The site on VacJ poses a problem of mixed chemistry. Aromatic and aliphatic side chains lie among hydroxyl groups, exposed backbone and several acidic residues, spread over helices and loops. A binder has to cover nonpolar surface while leaving the polar groups with partners or with access to water.

Target sequence: MYFVDRSVAVIKPKEPFLNWLNNVPGNDTDLTLDSLRADCTVILLPEFTDPEEGVSRIDDMADQLFKIELASWYEDEALWPTDRSLKAFWEWFDVEIHSTVLDSVDEDIHNYPAAEL

Starting binder, a 93-residue miniprotein: ETLEEYGRRRAAEALAPLAERHPEVVEEVLEILDDGVEELIDKDTGNMQEVVRRLFEAAAGIGPEDAEELLEKARQEFKIIKKRVRKERAKQQ

Backbone model:
Amino acid sequence: MYFVDRSVAVIKPKEPFLNWLNNVPGNDTDLTLDSLRADCTVILLPEFTDPEEGVSRIDDMADQLFKIELASWYEDEALWPTDRSLKAFWEWFDVEIHSTVLDSVDEDIHNYPAAEL
Amino acid sequence: ETLEEYGRRRAAEALAPLAERHPEVVEEVLEILDDGVEELIDKDTGNMQEVVRRLFEAAAGIGPEDAEELLEKARQEFKIIKKRVRKERAKQQ
Repeated sequence: MYFVDRSVAVIKPKEPFLNWLNNVPGNDTDLTLDSLRADCTVILLPEFTDPEEGVSRIDDMADQLFKIELASWYEDEALWPTDRSLKAFWEWFDVEIHSTVLDSVDEDIHNYPAAEL
Repeated sequence: ETLEEYGRRRAAEALAPLAERHPEVVEEVLEILDDGVEELIDKDTGNMQEVVRRLFEAAAGIGPEDAEELLEKARQEFKIIKKRVRKERAKQQ
């Protein structure tokens, strides 16, 4: 087991996101919140010991995170909510923040640019 | 394992309970998902609206509880498969 110089945030969609997803035009089926949360996005953050530092970093990238989550379902931006303010972000997502990450692999993490995120 | 093989295996596992009750419908759903994955690979787009439209058509003849389960699982699997395809494409650049 290896420590890494990163902390982590889990981006967990809430009921406002679910309601948007279930009301996209042409959708006639309800997803559940459990299904929506079955495979959440996890982001690596610069290492922190104070959770408030983690929250501040999320604030700085909230618009980007909002777009990443919307695009994972529907690529057409015309379908997206127009209010993607910081307040809307925190209403639409629970962000579970953790300071310690263990890597089980004795190799460096490789970074690949995520095209057009 | 190719991305197409990964996508099909994952979707088939998620739909296995429904395949016992609706084998022909589940096979059609797997083909719909395969087409969506191929489009994502070829055009770098995963059109969830088109996939959902086809899924509703495929599920039209089965009972409402089974249709709801099928559609929920298939949409969720397509979303997960899309993320994996995009990740693997990023590794090739």

All structures and binding effects described here are computed, and none has been tested by experiment. The binder faces VacJ with helix 4, helix 3 and the loop leading into helix 3. Each round is compared with the incumbent, the best design so far, which at first is the starting binder.

## Round 1: positions 46 and 71

Binder glycine 46 and leucine 71 both change to histidine. Gly46, in the loop, makes a backbone hydrogen bond to target Glu75, while Leu71 on helix 4 rests against target Thr29.

Predicted affinity falls sharply, and the starting binder remains the incumbent. The variant cannot be placed reliably on VacJ. A ring might crowd the loop, or the leucine's nonpolar surface might be missed, but the two effects cannot be separated.

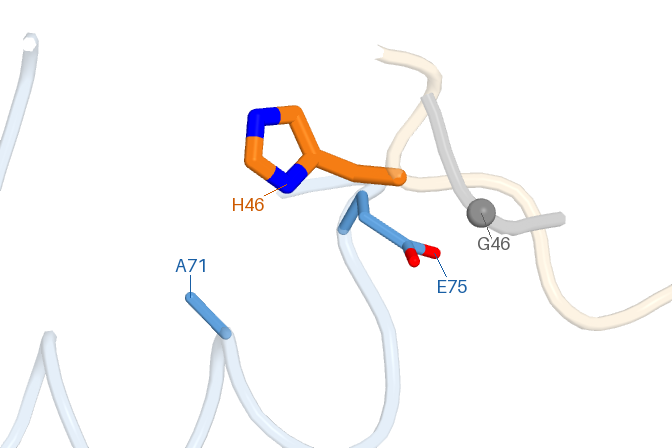
Glycine 46 to histidine, overlaid on the earlier pose near target Ala71 and Glu75, with the old residue gray, the new one orange and target residues blue. Only one of the repeated predictions is pictured each time, with dashes for its possible hydrogen bonds; a bond that most other predictions lack is treated as absent in the text.

## Round 2: position 79

The substitution is lysine 79 to histidine on binder helix 4, where the lysine lies against target Ser72 and Trp73.

The modelled interaction gets stronger, and this variant becomes the incumbent. His79 keeps the packing and adds hydrogen bonds to both residues, including the Ser72 backbone. Its compact ring, which can both donate and accept, probably suits this partly polar spot. Nearby, binder Lys83 trades target Thr41 for a salt bridge and a backbone hydrogen bond at Asp39, and binder Arg86 loses its salt bridge to target Glu75.

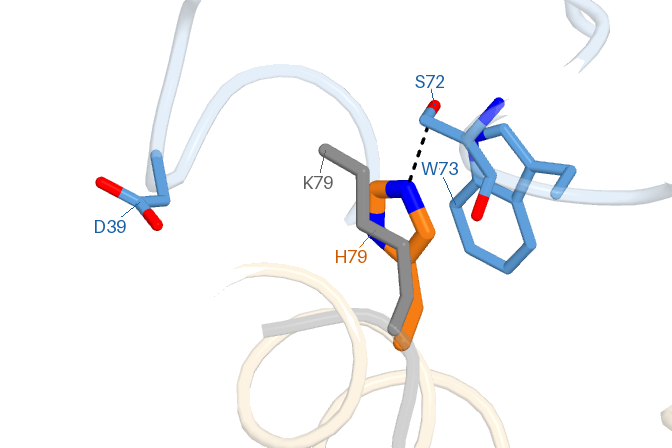
Lysine 79 to histidine, with target Asp39, Ser72 and Trp73.

## Round 3: positions 75 and 79

Helix 4 takes two substitutions, arginine 75 to tryptophan and histidine 79 to phenylalanine. Binder Arg75 touches target Leu31 and hydrogen-bonds to Asn27, Tyr74 and the backbones of Leu21 and Thr29. His79 bonds to target Ser72 and Trp73.

By the model, this variant is far less likely to bind, and it is dropped. No dependable pose emerges. Phenylalanine cannot make histidine's hydrogen bonds and tryptophan may be too bulky, so either could be responsible.

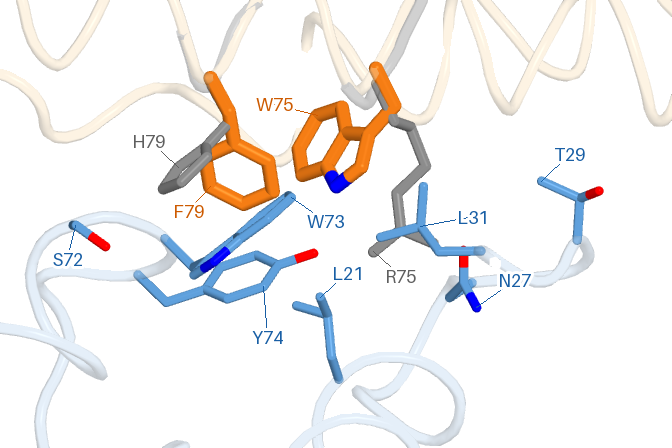
Arginine 75 to tryptophan and histidine 79 to phenylalanine, overlaid on the earlier pose near target Asn27, Leu31, Ser72, Trp73 and Tyr74.

## Round 4: position 75

Arginine 75 to proline alters the same binder residue alone, with its hydrogen bonds and its contact with target Leu31.

The predicted effect is strongly negative, so the incumbent stays. The binding position becomes uncertain. Proline lacks the backbone NH that a helix uses, and it probably distorts helix 4, which makes this a poor test of whether arginine itself is needed.

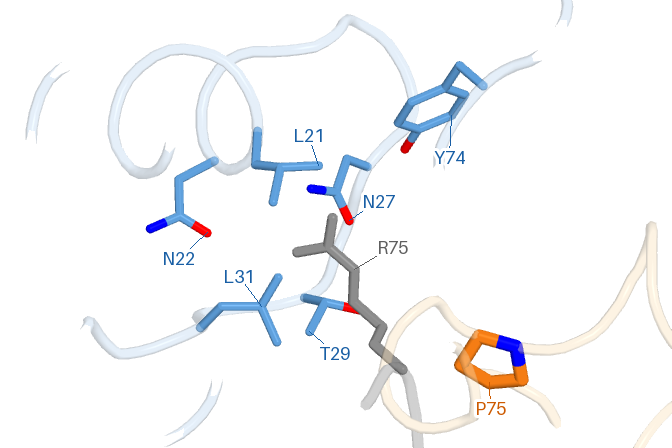
Arginine 75 to proline, with target Leu21, Asn27, Thr29, Leu31 and Tyr74.

## Round 5: position 79

Histidine 79 to tyrosine exchanges the binder ring that touches and hydrogen-bonds to target Ser72 and Trp73.

Predicted affinity decreases, and His79 is retained. Tyr79 still lies against both residues but bonds to neither, while binder Phe56 gains contact with target Thr29. This suggests that histidine's value lies in the placement of its ring nitrogens, beyond simply being aromatic.

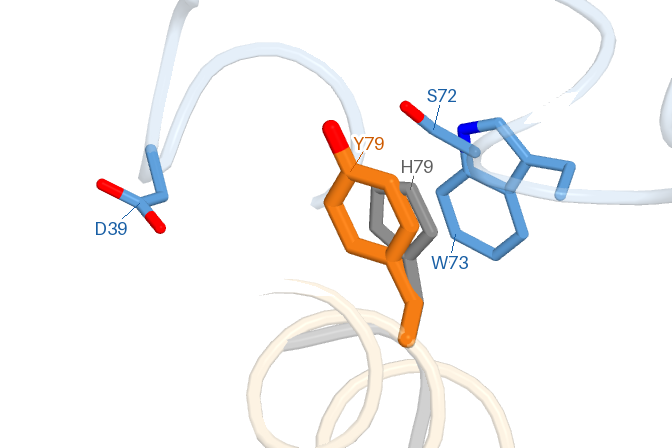
Histidine 79 to tyrosine, with target Asp39, Ser72 and Trp73.

## Round 6: position 91

Near the end of binder helix 4, lysine 91 changes to methionine. The lysine leans on target Tyr112.

The modelled interaction gets much weaker, and the substitution is discarded. There is no trustworthy pose from which to read contacts. Methionine is long and flexible but uncharged, so lysine's positive charge may matter, whether beside the aromatic ring or through general attraction to this acidic target.

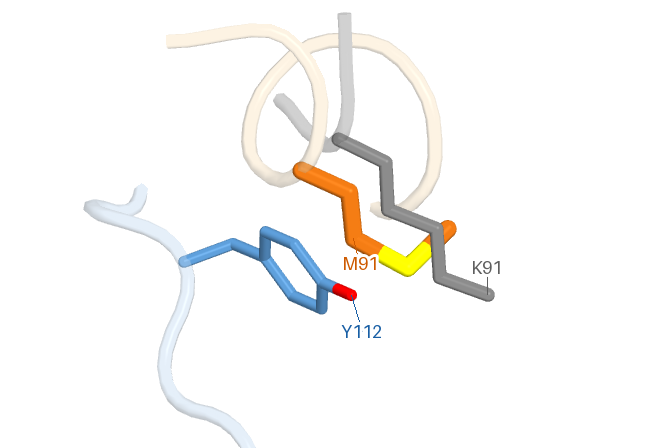
Lysine 91 to methionine, overlaid on the earlier pose beside target Tyr112.

## Round 7: position 80

Isoleucine 80 to glutamate replaces a helix 4 side chain that sits against target Asp39.

Predicted affinity falls steeply, and the incumbent keeps Ile80. The model finds no convincing placement for the variant. Repulsion between neighboring carboxylates is a likely cause, perhaps compounded by the loss of isoleucine's packing.

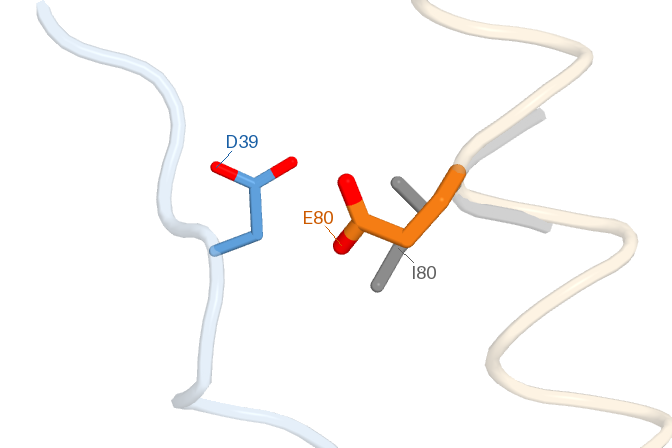
Isoleucine 80 to glutamate, overlaid on the earlier pose beside target Asp39.

## Round 8: position 90

Binder alanine 90, on helix 4, changes to isoleucine. The alanine only grazes target Tyr112 and Pro113.

The variant is much less likely to bind, by the model, and is set aside. Its pose is unresolved, and such faint original contacts do not explain the loss. A branched side chain might crowd this target loop or unsettle the end of the helix.

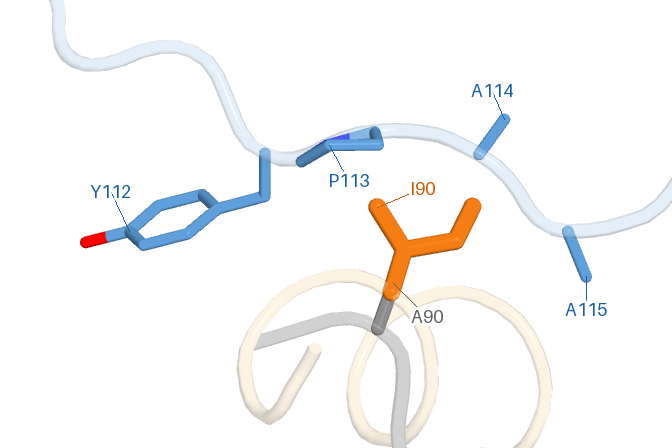
Alanine 90 to isoleucine, overlaid on the earlier pose near target Tyr112, Pro113, Ala114 and Ala115.

## Round 9: positions 56 and 90

Phenylalanine 56 to lysine comes with alanine 90 to methionine. In the incumbent, Phe56 on helix 3 contacts target Asp28, and Ala90 lies just within reach of target Tyr112 and Pro113.

The predicted effect is large and negative, and neither substitution is kept. The complex has no well-defined arrangement. Crowding at position 90 would fit round 8 too, but removing the phenylalanine ring could equally account for the result.

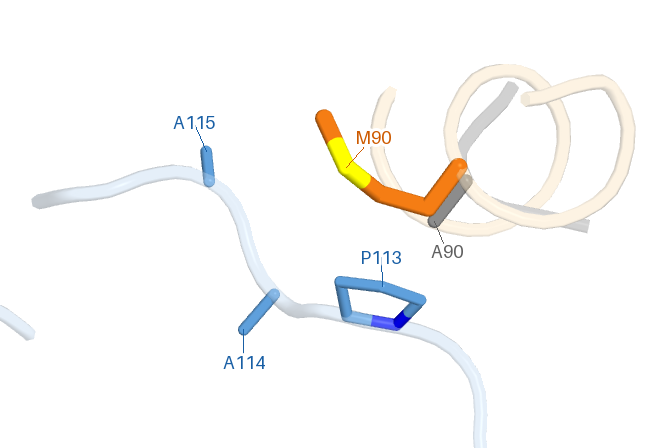
Alanine 90 to methionine, with target Pro113, Ala114 and Ala115.

## Round 10: position 46

Glycine 46 to serine alters the binder loop, where the incumbent's glycine makes only glancing contact with target Glu75.

Predicted affinity rises, and Ser46 joins His79 in the new incumbent. Serine hydrogen-bonds to Glu75 through both backbone and side chain. A small hydroxyl donor is a natural partner for a carboxylate, which plausibly explains the gain.

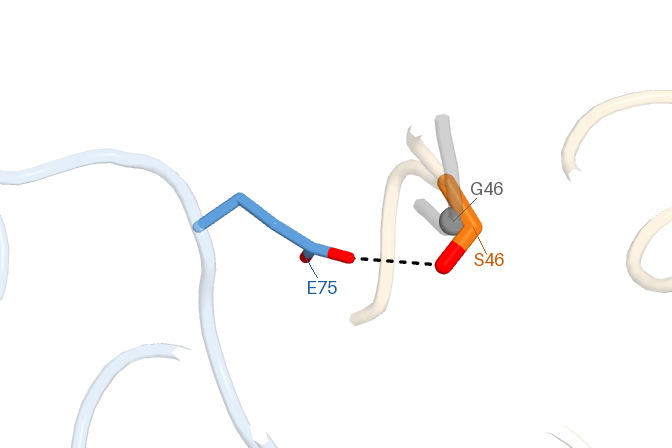
Glycine 46 to serine, with target Glu75.

## Round 11: position 45

The adjacent loop residue changes from threonine 45 to valine. Binder Thr45 merely brushes target Glu75.

Predicted affinity is essentially unchanged, and the incumbent stands. Valine, similar in shape, makes the same marginal contact, so the threonine hydroxyl seems to contribute little in this design.

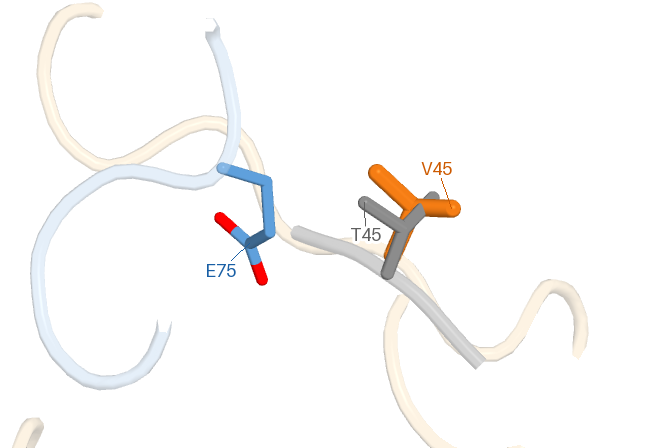
Threonine 45 to valine, with target Glu75.

## Round 12: positions 46 and 76

Serine 46 to valine is paired with glutamine 76 to isoleucine. Binder Ser46 hydrogen-bonds to target Glu75, and Gln76 on helix 4 to the backbone of target Ser35.

The modelled interaction gets much stronger, and both substitutions carry forward. Ile76 nestles against target Leu31, Ser35 and Trp73, while Val46 hardly reaches Glu75. Binder Met48 and Lys82 lose contacts with Trp73, and binder Asp44 comes close to the like-charged target Glu116. Nonpolar burial by Ile76 is a plausible explanation, but neither substitution is tested alone, so the gain belongs to the pair.

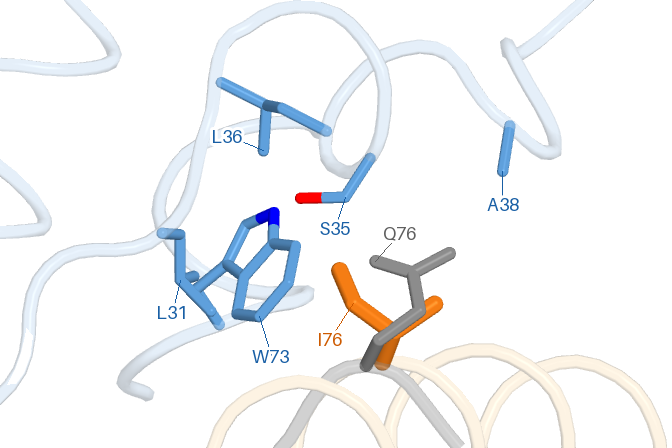
Glutamine 76 to isoleucine, with target Leu31, Ser35, Leu36, Ala38 and Trp73.

## Round 13: position 75

The binder changes from arginine 75 to leucine. In the current incumbent, the arginine hydrogen-bonds to target Asn27 and touches Leu31.

Predicted affinity increases, making this the incumbent. Leu75 fits against target Thr29 and Leu31. Binder Lys82 regains its bond to the target Trp73 backbone, and the close approach of Asp44 to target Glu116 disappears. Leucine probably supplies enough nonpolar contact to outweigh the lost hydrogen bond and, unlike proline, supports the helix.

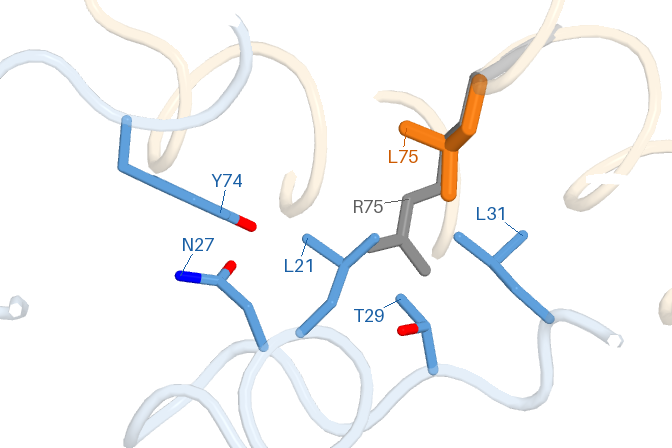
Arginine 75 to leucine, with target Leu21, Asn27, Thr29, Leu31 and Tyr74.

## Round 14: position 44

Aspartate 44 to glycine removes a side chain from the binder loop that now has no consistent contact with VacJ.

The predicted effect is neutral, and Asp44 stays. Gly44 just skims target Glu75, which suggests that this position is peripheral to the interface.

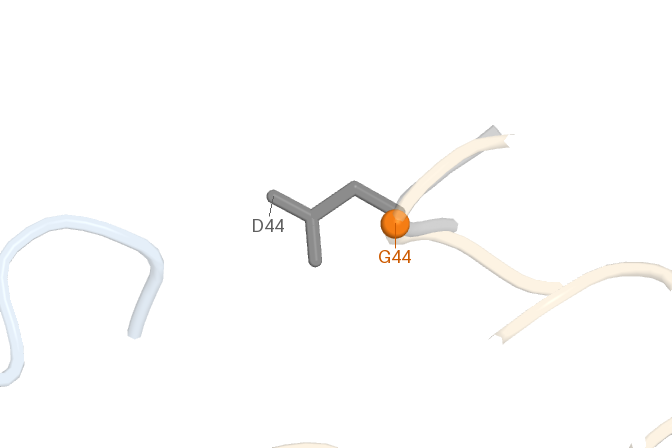
Aspartate 44 to glycine, with no target residue near enough to be drawn.

## Round 15: position 91

Lysine 91 to asparagine changes the helix 4 residue that lies along target Tyr112.

Predicted affinity decreases greatly, and the incumbent holds. Asn91 still touches Tyr112, but the binder shifts and its Ile80 loses contact with target Asp39. Touching the tyrosine is apparently not enough. Both asparagine and methionine remove a positive charge, which may be the shared cause.

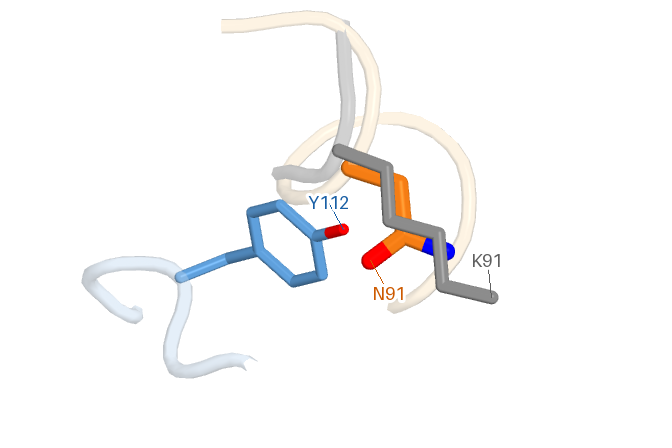
Lysine 91 to asparagine, with target Tyr112.

## Round 16: position 68

On binder helix 4, glutamate 68 changes to glutamine. The glutamate sits near target Asp30, which is also negative.

The modelled interaction is about as strong as before, so Glu68 remains. Gln68 rests on Asp30 and hydrogen-bonds to its backbone. These contacts look more favorable and do not explain the lack of gain, although water may already screen the two charges.

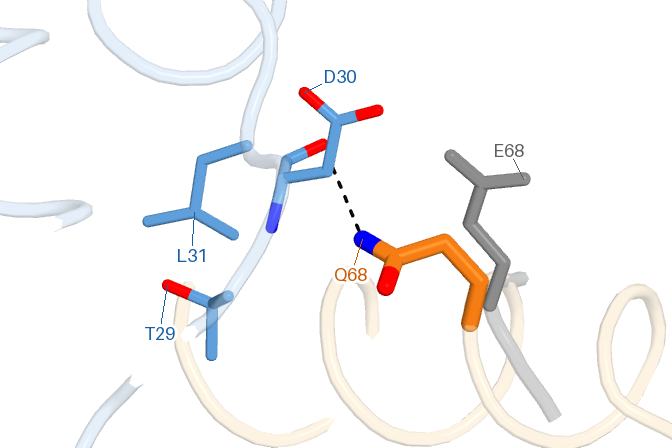
Glutamate 68 to glutamine, with target Thr29, Asp30 and Leu31.

## The resulting design

The best design is the incumbent from round 13. It carries glycine 46 to valine, arginine 75 to leucine, glutamine 76 to isoleucine and lysine 79 to histidine. Its interface is modelled with confidence, and its predicted affinity is far above that of the starting binder.

Final sequence: ETLEEYGRRRAAEALAPLAERHPEVVEEVLEILDDGVEELIDKDTVNMQEVVRRLFEAAAGIGPEDAEELLEKALIEFHIIKKRVRKERAKQQ

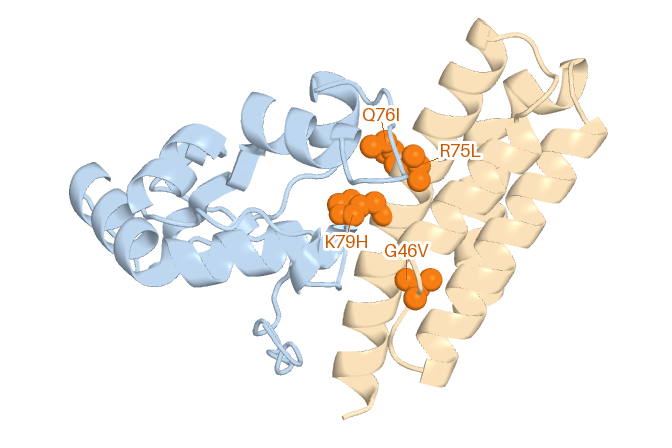
The whole final complex, with VacJ pale blue, the binder pale orange and the side chains that differ from the start as orange spheres.

## What the predictions favor

Helix 4 carries most of the interface. The predictions favor leucine at binder position 75, against target Thr29 and Leu31, and histidine at 79, hydrogen-bonded to target Ser72 and Trp73. Isoleucine at 76, against target Ser35 and Trp73, is favored together with valine at 46, where serine also improves on glycine. Farther along the helix, the model prefers to keep nonpolar Ile80, small Ala90 and positive Lys91.

Other contacts are present but never tested singly. Binder Glu72 hydrogen-bonds to target Thr32 and Ser35, Lys82 to the target backbone at Ser72 and Trp73, and Lys83 pairs with target Asp39. From helix 3, Met48 and Gln49 cover target Tyr74, while Val52 and Phe56 meet the target loop from Asn27 to Thr29. The substitutions tried at binder positions 44, 45 and 68 make little predicted difference.

The predictions argue against proline at binder position 75, a ring at 79 that gives up the hydrogen bonds, an acid at 80, a bulky branched residue at 90 and an uncharged one at 91. Overall, they favor an intact helix that offers aliphatic side chains around target Leu31, hydrogen-bonding groups at Ser72 and Trp73, and lysines beside Asp39 and Tyr112.